# Fitting a minibinder to a bacterial DUF86 protein

A binder at this site has to cover greasy and aromatic side chains that lie close to acidic, basic and hydrogen-bonding groups. Burying the first kind is rewarding, but stripping water from the others is costly unless they find partners. The target is a bacterial DUF86 domain-containing protein, and the binder has 70 residues. All structures and binding effects here are computed estimates, untested by experiment.

Target: MIDDIIINKSETIKRCIKRINEEYEDNPENLNEYRRQDSIILNIQRLCEACIDIATHIIRKKKLGVPQSSKDSFQILEDNKIIPKELSERLQGMVGFRNVAVHDYQTLNLSIVEKVVEDYIYDGIKLCKEIIKDQKEFKNL

Starting binder: SLEALQPAAEANLMQAYQQGVALGFPMENIEEIVRKAGHKQFRAAGVPPGDIERFVDRVLERAEEEARRQ

A model of the two together, with the target as the first chain:
Amino acid sequence: MIDDIIINKSETIKRCIKRINEEYEDNPENLNEYRRQDSIILNIQRLCEACIDIATHIIRKKKLGVPQSSKDSFQILEDNKIIPKELSERLQGMVGFRNVAVHDYQTLNLSIVEKVVEDYIYDGIKLCKEIIKDQKEFKNL
Amino acid sequence: SLEALQPAAEANLMQAYQQGVALGFPMENIEEIVRKAGHKQFRAAGVPPGDIERFVDRVLERAEEEARRQ
């Protein structure tokens, strides 16, 4: 059975990706436009927060411990074989990105922002898929 | 020209590398970011792609050496 929290956070992630793509329009030069940049960065932050919420929810539900940080939440999922190492590392990088962005995103290198917009935001969808797969495999035991 | 653009380009690529490491991004993705930024930065100047790749290779090698000295 798919958890309502996972469903709701997945919808948030999809909405954030849609809004990012509407502002980015597959054109890196749009990152130089302050209004678009503000919207893009805000939605990346919201997407990352939804991913963290999914991770902390699963950790609590499966009683996997107490995360020491948002990055540690994904490490715990990796250590318990719930998500693969590559996805864990990429999500932890996105947490690092979010930590800087909430204080002053103007210090973020635009080449990093471009990579996040073009690639890393879709790791939120990959996370949802891995969590759904894990819940189905656990049920079959 | 490549000589006129090198100091600013190197500084930008080094900053992208250092920030990627500080944020905790996987090293293969940091390399991808730096290479793409290098090509983007020299594209308008008409620098041949092979020259850009050699320049980026040198920057990445320097960045990795500086990281190891820590």
């Amino acid at each position: 059975m798919i958890d309502d929290i996972i469903i709701n956070k997945s919808e948030t992630i999809k909405r954030c990706i849609k809004r990012i793509n509407e502002e980015y329009e597959d054109n890196p030069e749009n990152l130089n436009e302050y209004r678009r940049q503000d919207s893009i960065i805000l939605n990346i932050q919201r997407l990352c927060e939804a991913c963290i919420d999914i991770a902390t929810h699963i950790i609590r539900k499966k009683k996997l411990g107490v995360p020491q940080s948002s990055k540690d939440s994904f490490q715990i999922l990796e250590d318990n074989k719930i998500i693969p190492k590559e996805l864990s590392e990429r999500l932890q990088g996105m947490v690092g990105f979010r930590n800087v962005a909430v204080h002053d995103y103007q210090t973020l290198n635009l080449s990093i922002v471009e990579k996040v917009v073009e690639d890393y935001i879709y790791d939120g969808i990959k996370l949802c898929k891995e969590i759904i797969k894990d819940q189905k495999e656990f049920k079959n035991l | 020209s490549l000589e006129a653009l090198q100091p600013a380009a190197e500084a930008n690529l080094m900053q992208a590398y250092q920030q990627g490491v500080a944020l905790g991004f996987p090293m293969e993705n940091i390399e991808e970011i730096v290479r793409k930024a290098g090509h983007k930065q020299f594209r308008a100047a008409g620098v041949p792609p092979g020259d850009i790749e050699r320049f980026v290779d040198r920057v990445l090698e320097r960045a990795e050496e500086e990281a190891r000295r820590q």

The binder meets the target with its first two helices and the loop between them. Every edit is in the binder, and every residue discussed with a number of 71 or higher is the target's. Each design is made from the running best and compared with it.

## 1. I33→T

Introduced into the binder, I33→T leaves predicted affinity about the same. On helix 2, isoleucine rests against the target's S111, I112 and K115. Threonine, also branched but smaller and more polar, keeps S111 and I112 and lets go of K115, apparently at little cost. The starting binder remains the running best.

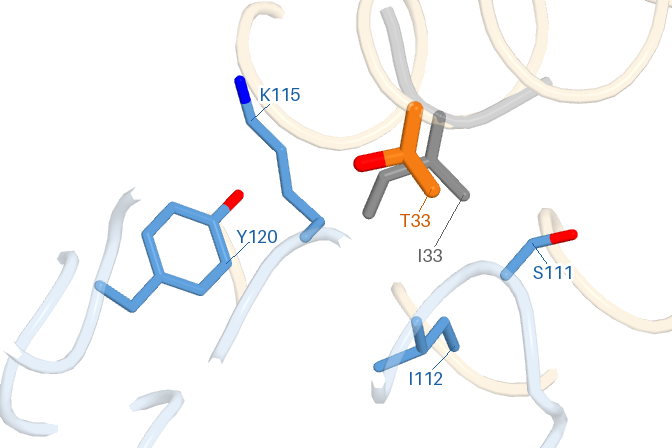
I33→T near S111, I112, K115 and Y120, with the old side chain gray, the new one orange and target residues blue. In every panel, a dashed line is a polar contact in that particular model; some don't hold up in repeat predictions, and the text doesn't count them.

## 2. Q19→A, F25→N and K36→R

When it comes to Q19→A, F25→N and K36→R, predicted binding gets far worse, and the binder has no reliable placement. Q19 had hydrogen-bonded to the backbone of target T107 and N109, the loop's F25 had nestled among G93, F97, I112, V116 and Y120, and K36 had paired with E114 and E118. Arginine keeps the charge, so the other edits look more suspect, but none is isolated.

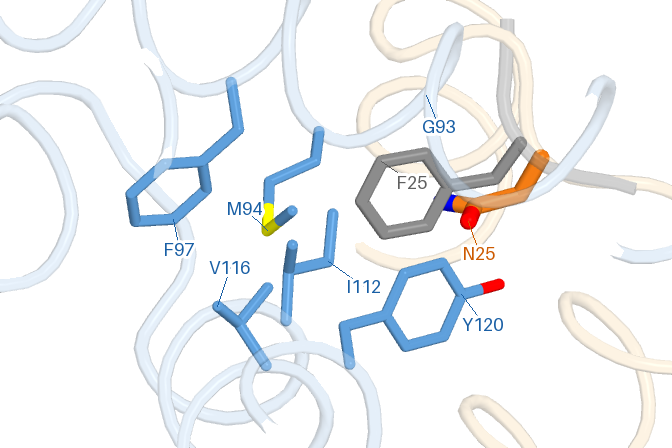
F25→N laid onto the earlier pose, with target G93, F97, V116 and Y120.

## 3. Q19→E, F25→L and A37→E

Our calculations indicate that Q19→E, F25→L and A37→E together strongly disfavor complex formation, leaving the pose uncertain. Glutamate cannot donate hydrogen bonds as Q19 does, leucine lacks the ring of F25, and position 37 gains a charge where alanine only grazed target S111. Any of these could contribute.

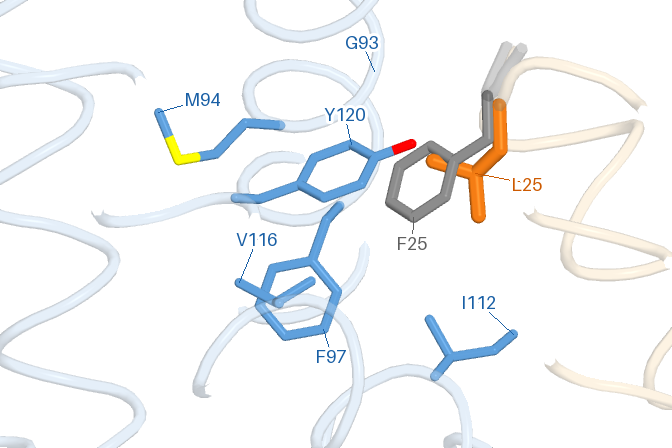
F25→L with target G93, M94, F97 and Y120.

## 4. L23→M

Once L23→M is made, the modeled interaction is greatly strengthened, and this becomes the running best. Near the end of helix 1, methionine touches the same target residues as leucine (G96, F97, V100 and I112) and keeps the backbone hydrogen bond to K71. Binder N12 also gains a backbone hydrogen bond to N109. The contacts alone hardly explain so large a gain, but a longer, more flexible side chain may fit this nonpolar hollow better.

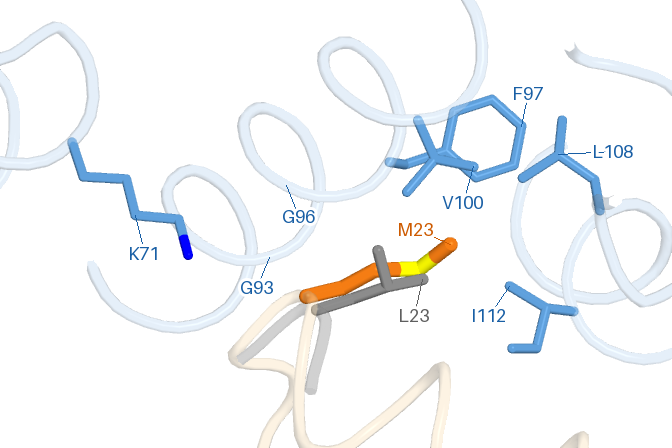
L23→M among target K71, G96, F97, V100 and I112.

## 5. P26→S and I33→M

The pair P26→S and I33→M compromises predicted affinity. The loop proline had leaned on target E89 and R90, whereas serine finds no lasting partner. M33 trades S111 and I112 for Y120 while keeping K115, and binder F25 loses M94 and F97. A looser loop or a poorly seated methionine could account for this, and neither edit is kept.

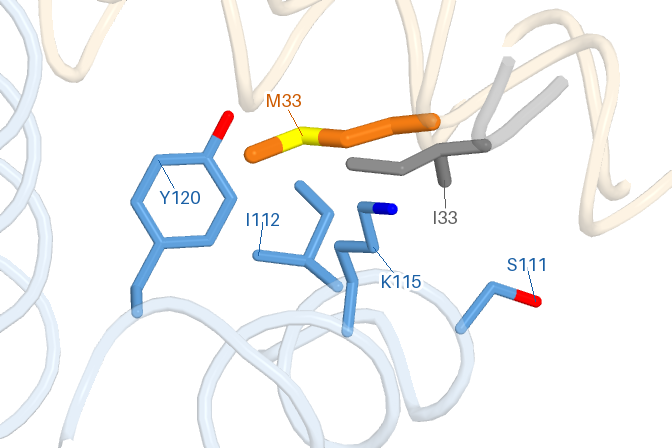
I33→M with target S111, I112, K115 and Y120.

## 6. Q15→M

With Q15→M, computed binding gets worse. The glutamine on helix 1 hydrogen-bonds to N109 in the target's loop, while methionine only brushes it. This exposed spot seems to need a polar partner more than extra hydrophobic surface.

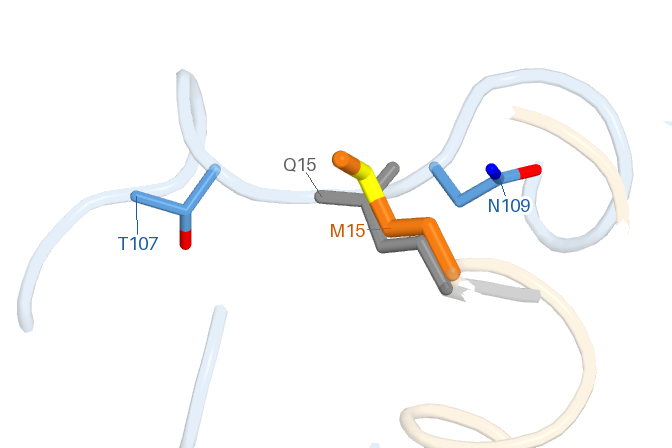
Q15→M beside target T107 and N109.

## 7. F25→L and E32→M

The calculations indicate that F25→L with E32→M strongly disfavors the complex. Phenylalanine had reached target G93, M94, F97 and Y120, but leucine retains only Y120, and neighboring binder P26 loses E89 and R90. On helix 2, M32 gives up the salt bridge to K115. The loop's retreat suggests that leucine underfills the space, though the two edits cannot be separated here.

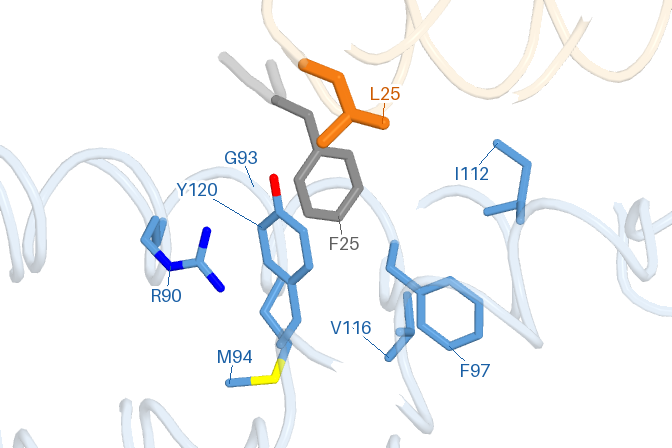
F25→L with target R90, G93, M94, F97 and Y120.

## 8. M23→Q

Once M23→Q is made, the predicted interaction is severely undermined. Glutamine keeps the backbone bond to target K71 and still lies against G96, F97 and V100, but loses I112. It is about as long as methionine, so the likely penalty is burying an amide among groups that cannot replace its water.

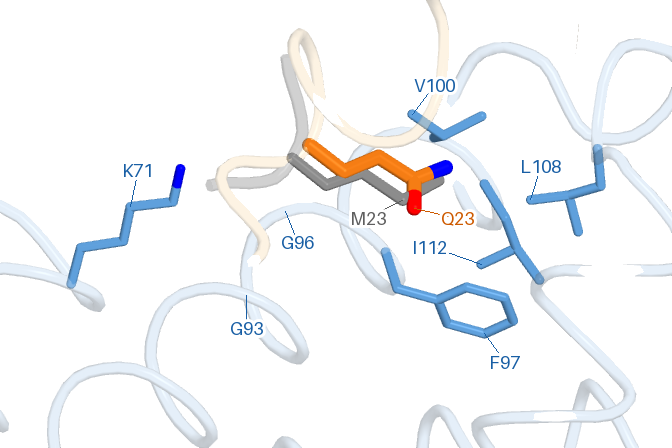
M23→Q among target K71, G96, F97, V100 and I112.

## 9. F25→N and E32→K

Introduced together, F25→N and E32→K give a much lower predicted affinity, with no trustworthy pose. A small amide replaces the ring that met target F97 and Y120, and a positive charge replaces the partner of K115. Lost burial and repulsion are both plausible causes.

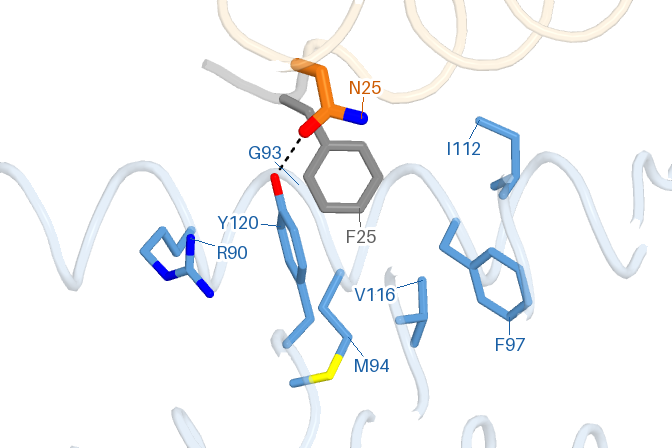
F25→N with target G93, M94, F97 and Y120.

## 10. I33→T alongside M23

When I33→T is tried on the M23 binder, predicted binding stays about where it was. Threonine again holds target S111 and I112 and releases K115, reinforcing the idea that this last contact is dispensable. The running best keeps isoleucine.

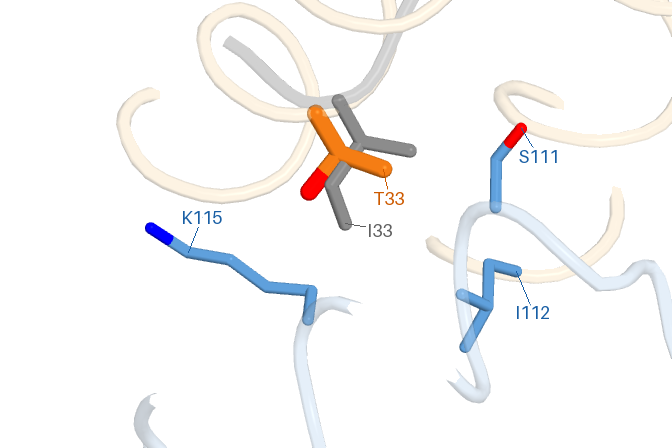
I33→T with target S111, I112 and K115.

## 11. N12→D and I33→L

Our calculations find N12→D with I33→L roughly neutral toward complex formation. On helix 1, aspartate preserves asparagine's backbone and side-chain hydrogen bonds to target N109, and leucine covers S111, I112 and K115 as isoleucine did. Binder K36 loses its salt bridge to E114 with no evident net cost. Neither edit is carried forward.

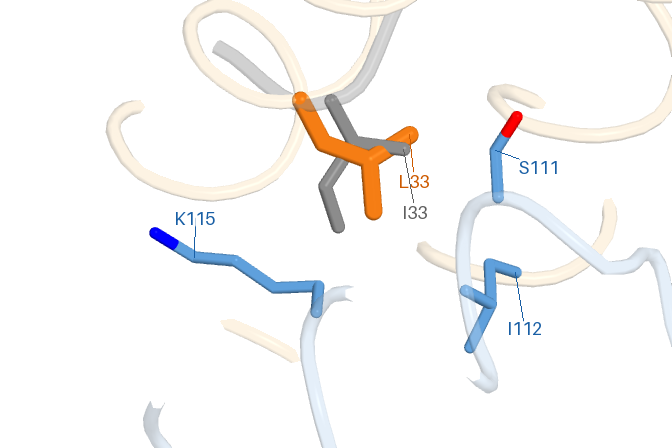
I33→L with target S111, I112 and K115.

## 12. Q15→E, F25→H and I33→K

Once Q15→E, F25→H and I33→K are made, the modeled interaction is badly weakened and its geometry becomes doubtful. Histidine offers a smaller, more polar ring to the patch around target F97, lysine brings a like charge toward K115, and glutamate alters the partner of N109. Their shares of the loss are unknown.

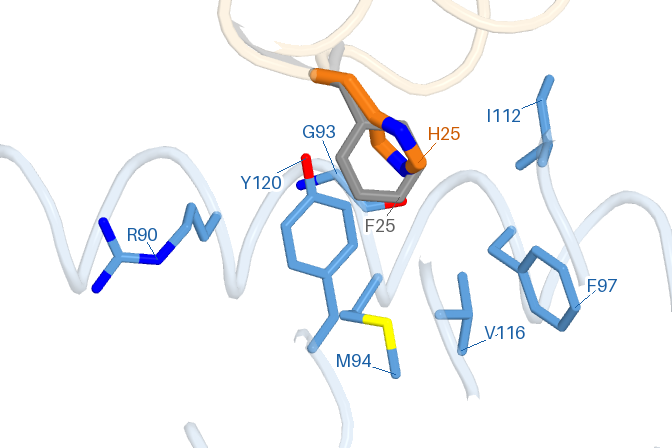
F25→H laid onto the earlier pose, with target G93, M94, F97 and Y120.

## 13. F25→L and I33→E

The combination of F25→L and I33→E sharply reduces predicted affinity, and no dependable pose emerges. Glutamate might in principle pair with target K115, but it also puts a charge where isoleucine covered I112. The loop meanwhile loses its aromatic ring, a feature shared by every design so far that lacks a reliable pose.

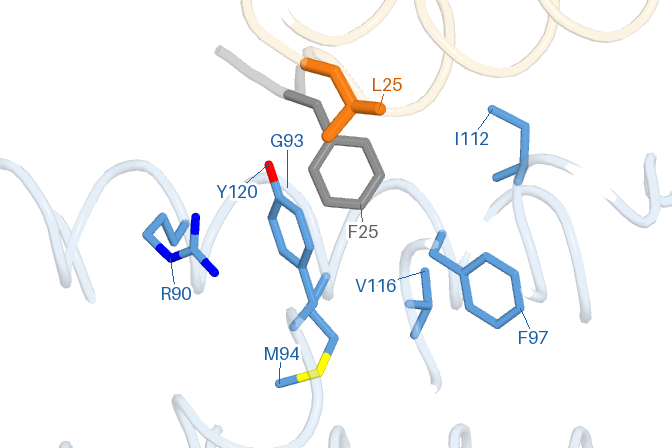
F25→L with target G93, M94, F97, I112 and Y120.

## 14. E32→A

As for E32→A, computed binding stays much as it was, and the running best is unchanged. The salt bridge to target K115 disappears, while binder Q15 picks up a hydrogen bond to the T107 backbone. Exposed ion pairs often yield little, since water solvates both charges well. This points toward F25→L as the main cost in design 7, although alanine is not methionine.

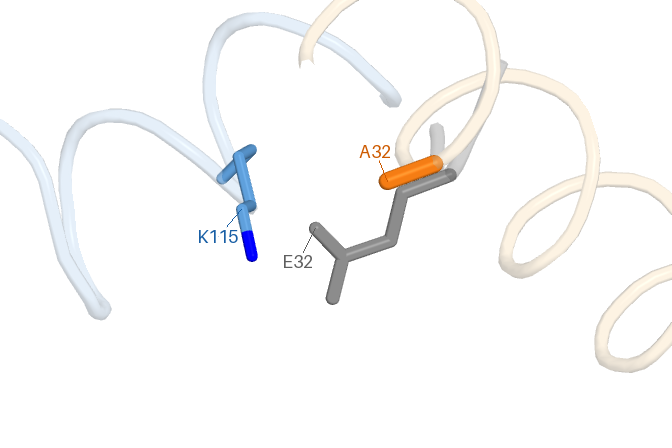
E32→A opposite target K115.

## 15. Q15→L

The calculations indicate that Q15→L disfavors complex formation. Like methionine, leucine makes only glancing contact with target N109 and cannot replace glutamine's hydrogen bond. Two differently shaped nonpolar residues giving the same result suggests that the missing polar group is what matters.

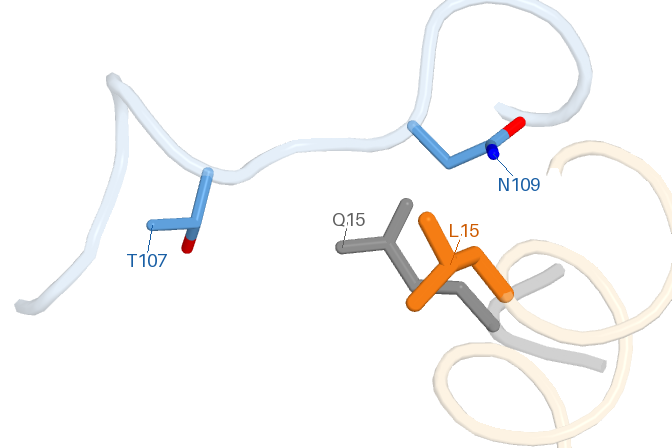
Q15→L beside target T107 and N109.

## 16. N12→H and N29→D

Once N12→H and N29→D are made, the predicted interaction is strengthened, and both enter the running best. H12 keeps the backbone bond to target N109, while its side chain bonds to S111 instead of N109. On helix 2, D29 retains asparagine's hydrogen bond to Y120, adds a salt bridge to R90 and touches K115. An acid between two basic residues makes good chemical sense, but histidine may share the credit.

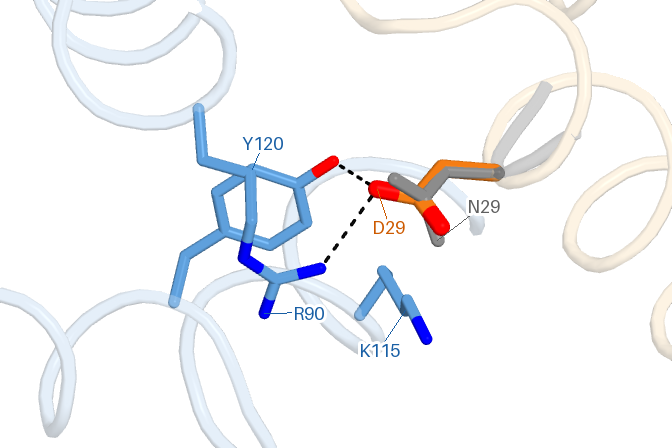
N29→D with target R90, K115 and Y120.

## 17. Q15→N

Introduced alone, Q15→N roughly conserves predicted affinity and is not adopted. The shorter amide loses the bond to the target's T107 backbone but keeps the one to N109. Set beside methionine and leucine, this suggests that N109 is the partner that counts.

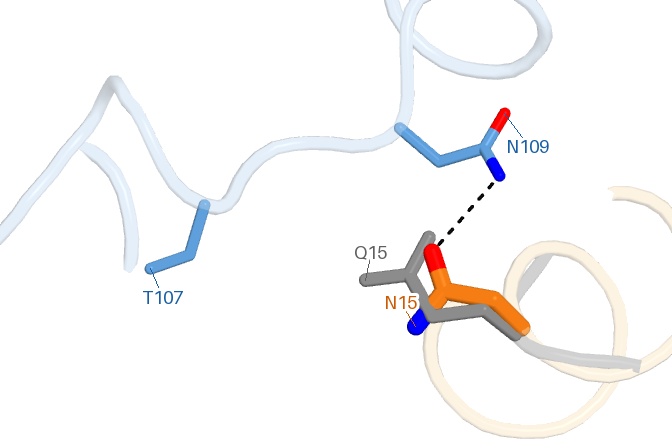
Q15→N beside target T107 and N109.

## 18. P7→A, Q15→N and G20→A

With P7→A, Q15→N and G20→A, all on helix 1, modeled binding gets better, and all three are kept. Alanine at 20 sets a methyl against target I112, which glycine scarcely reached, while binder I33 withdraws from that residue. N15 still bonds to N109, and position 7 has no persistent target contact before or after. Since Q15→N alone was neutral, the gain probably involves the alanines, through added packing or a steadier helix, but neither is tested separately.

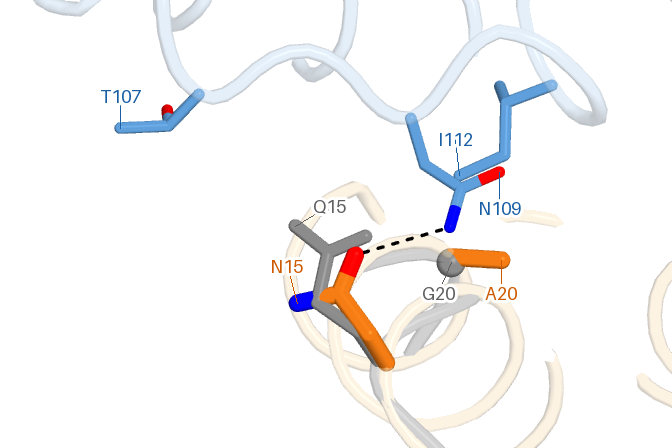
Q15→N and G20→A with target T107, N109 and I112.

## What this target wants

Design 18 is the best overall, with a confidently modeled interface and far better predicted binding than the start. It carries P7→A, N12→H, Q15→N, G20→A, L23→M and N29→D.

Final binder: SLEALQAAAEAHLMNAYQQAVAMGFPMEDIEEIVRKAGHKQFRAAGVPPGDIERFVDRVLERAEEEARRQ

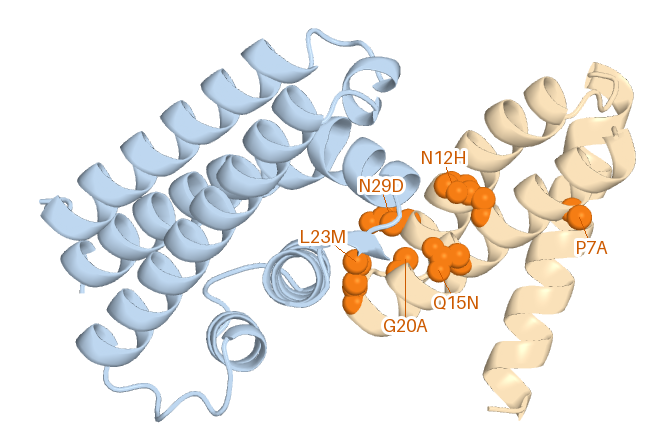
The final complex, with the target pale blue, the binder pale orange and side chains that differ from the start as orange spheres.

The predictions favor a nonpolar center. Methionine at binder position 23, against target G96, F97, V100 and I112, has the clearest support, beating both leucine and glutamine. F25 looks important beside G93, F97 and Y120: every design replacing it fares far worse, though always with other edits present. Alanine at 20 and the original P26 also appear in the favored design, with their own contributions unresolved.

Around that center, the predictions favor matched polar groups. Position 15 wants an amide for target N109, and the best design also has Q19 bonding to that loop's backbone, H12 reaching N109 and S111, and D29 meeting R90 and Y120. Position 33 tolerates isoleucine, threonine or leucine, and the E32 salt bridge appears optional. K36 and K40 face the target's acidic E114, but are never tested alone. The changes to avoid are a polar amide at 23, a greasy side chain at 15 and, on less direct evidence, loss of the phenylalanine at 25.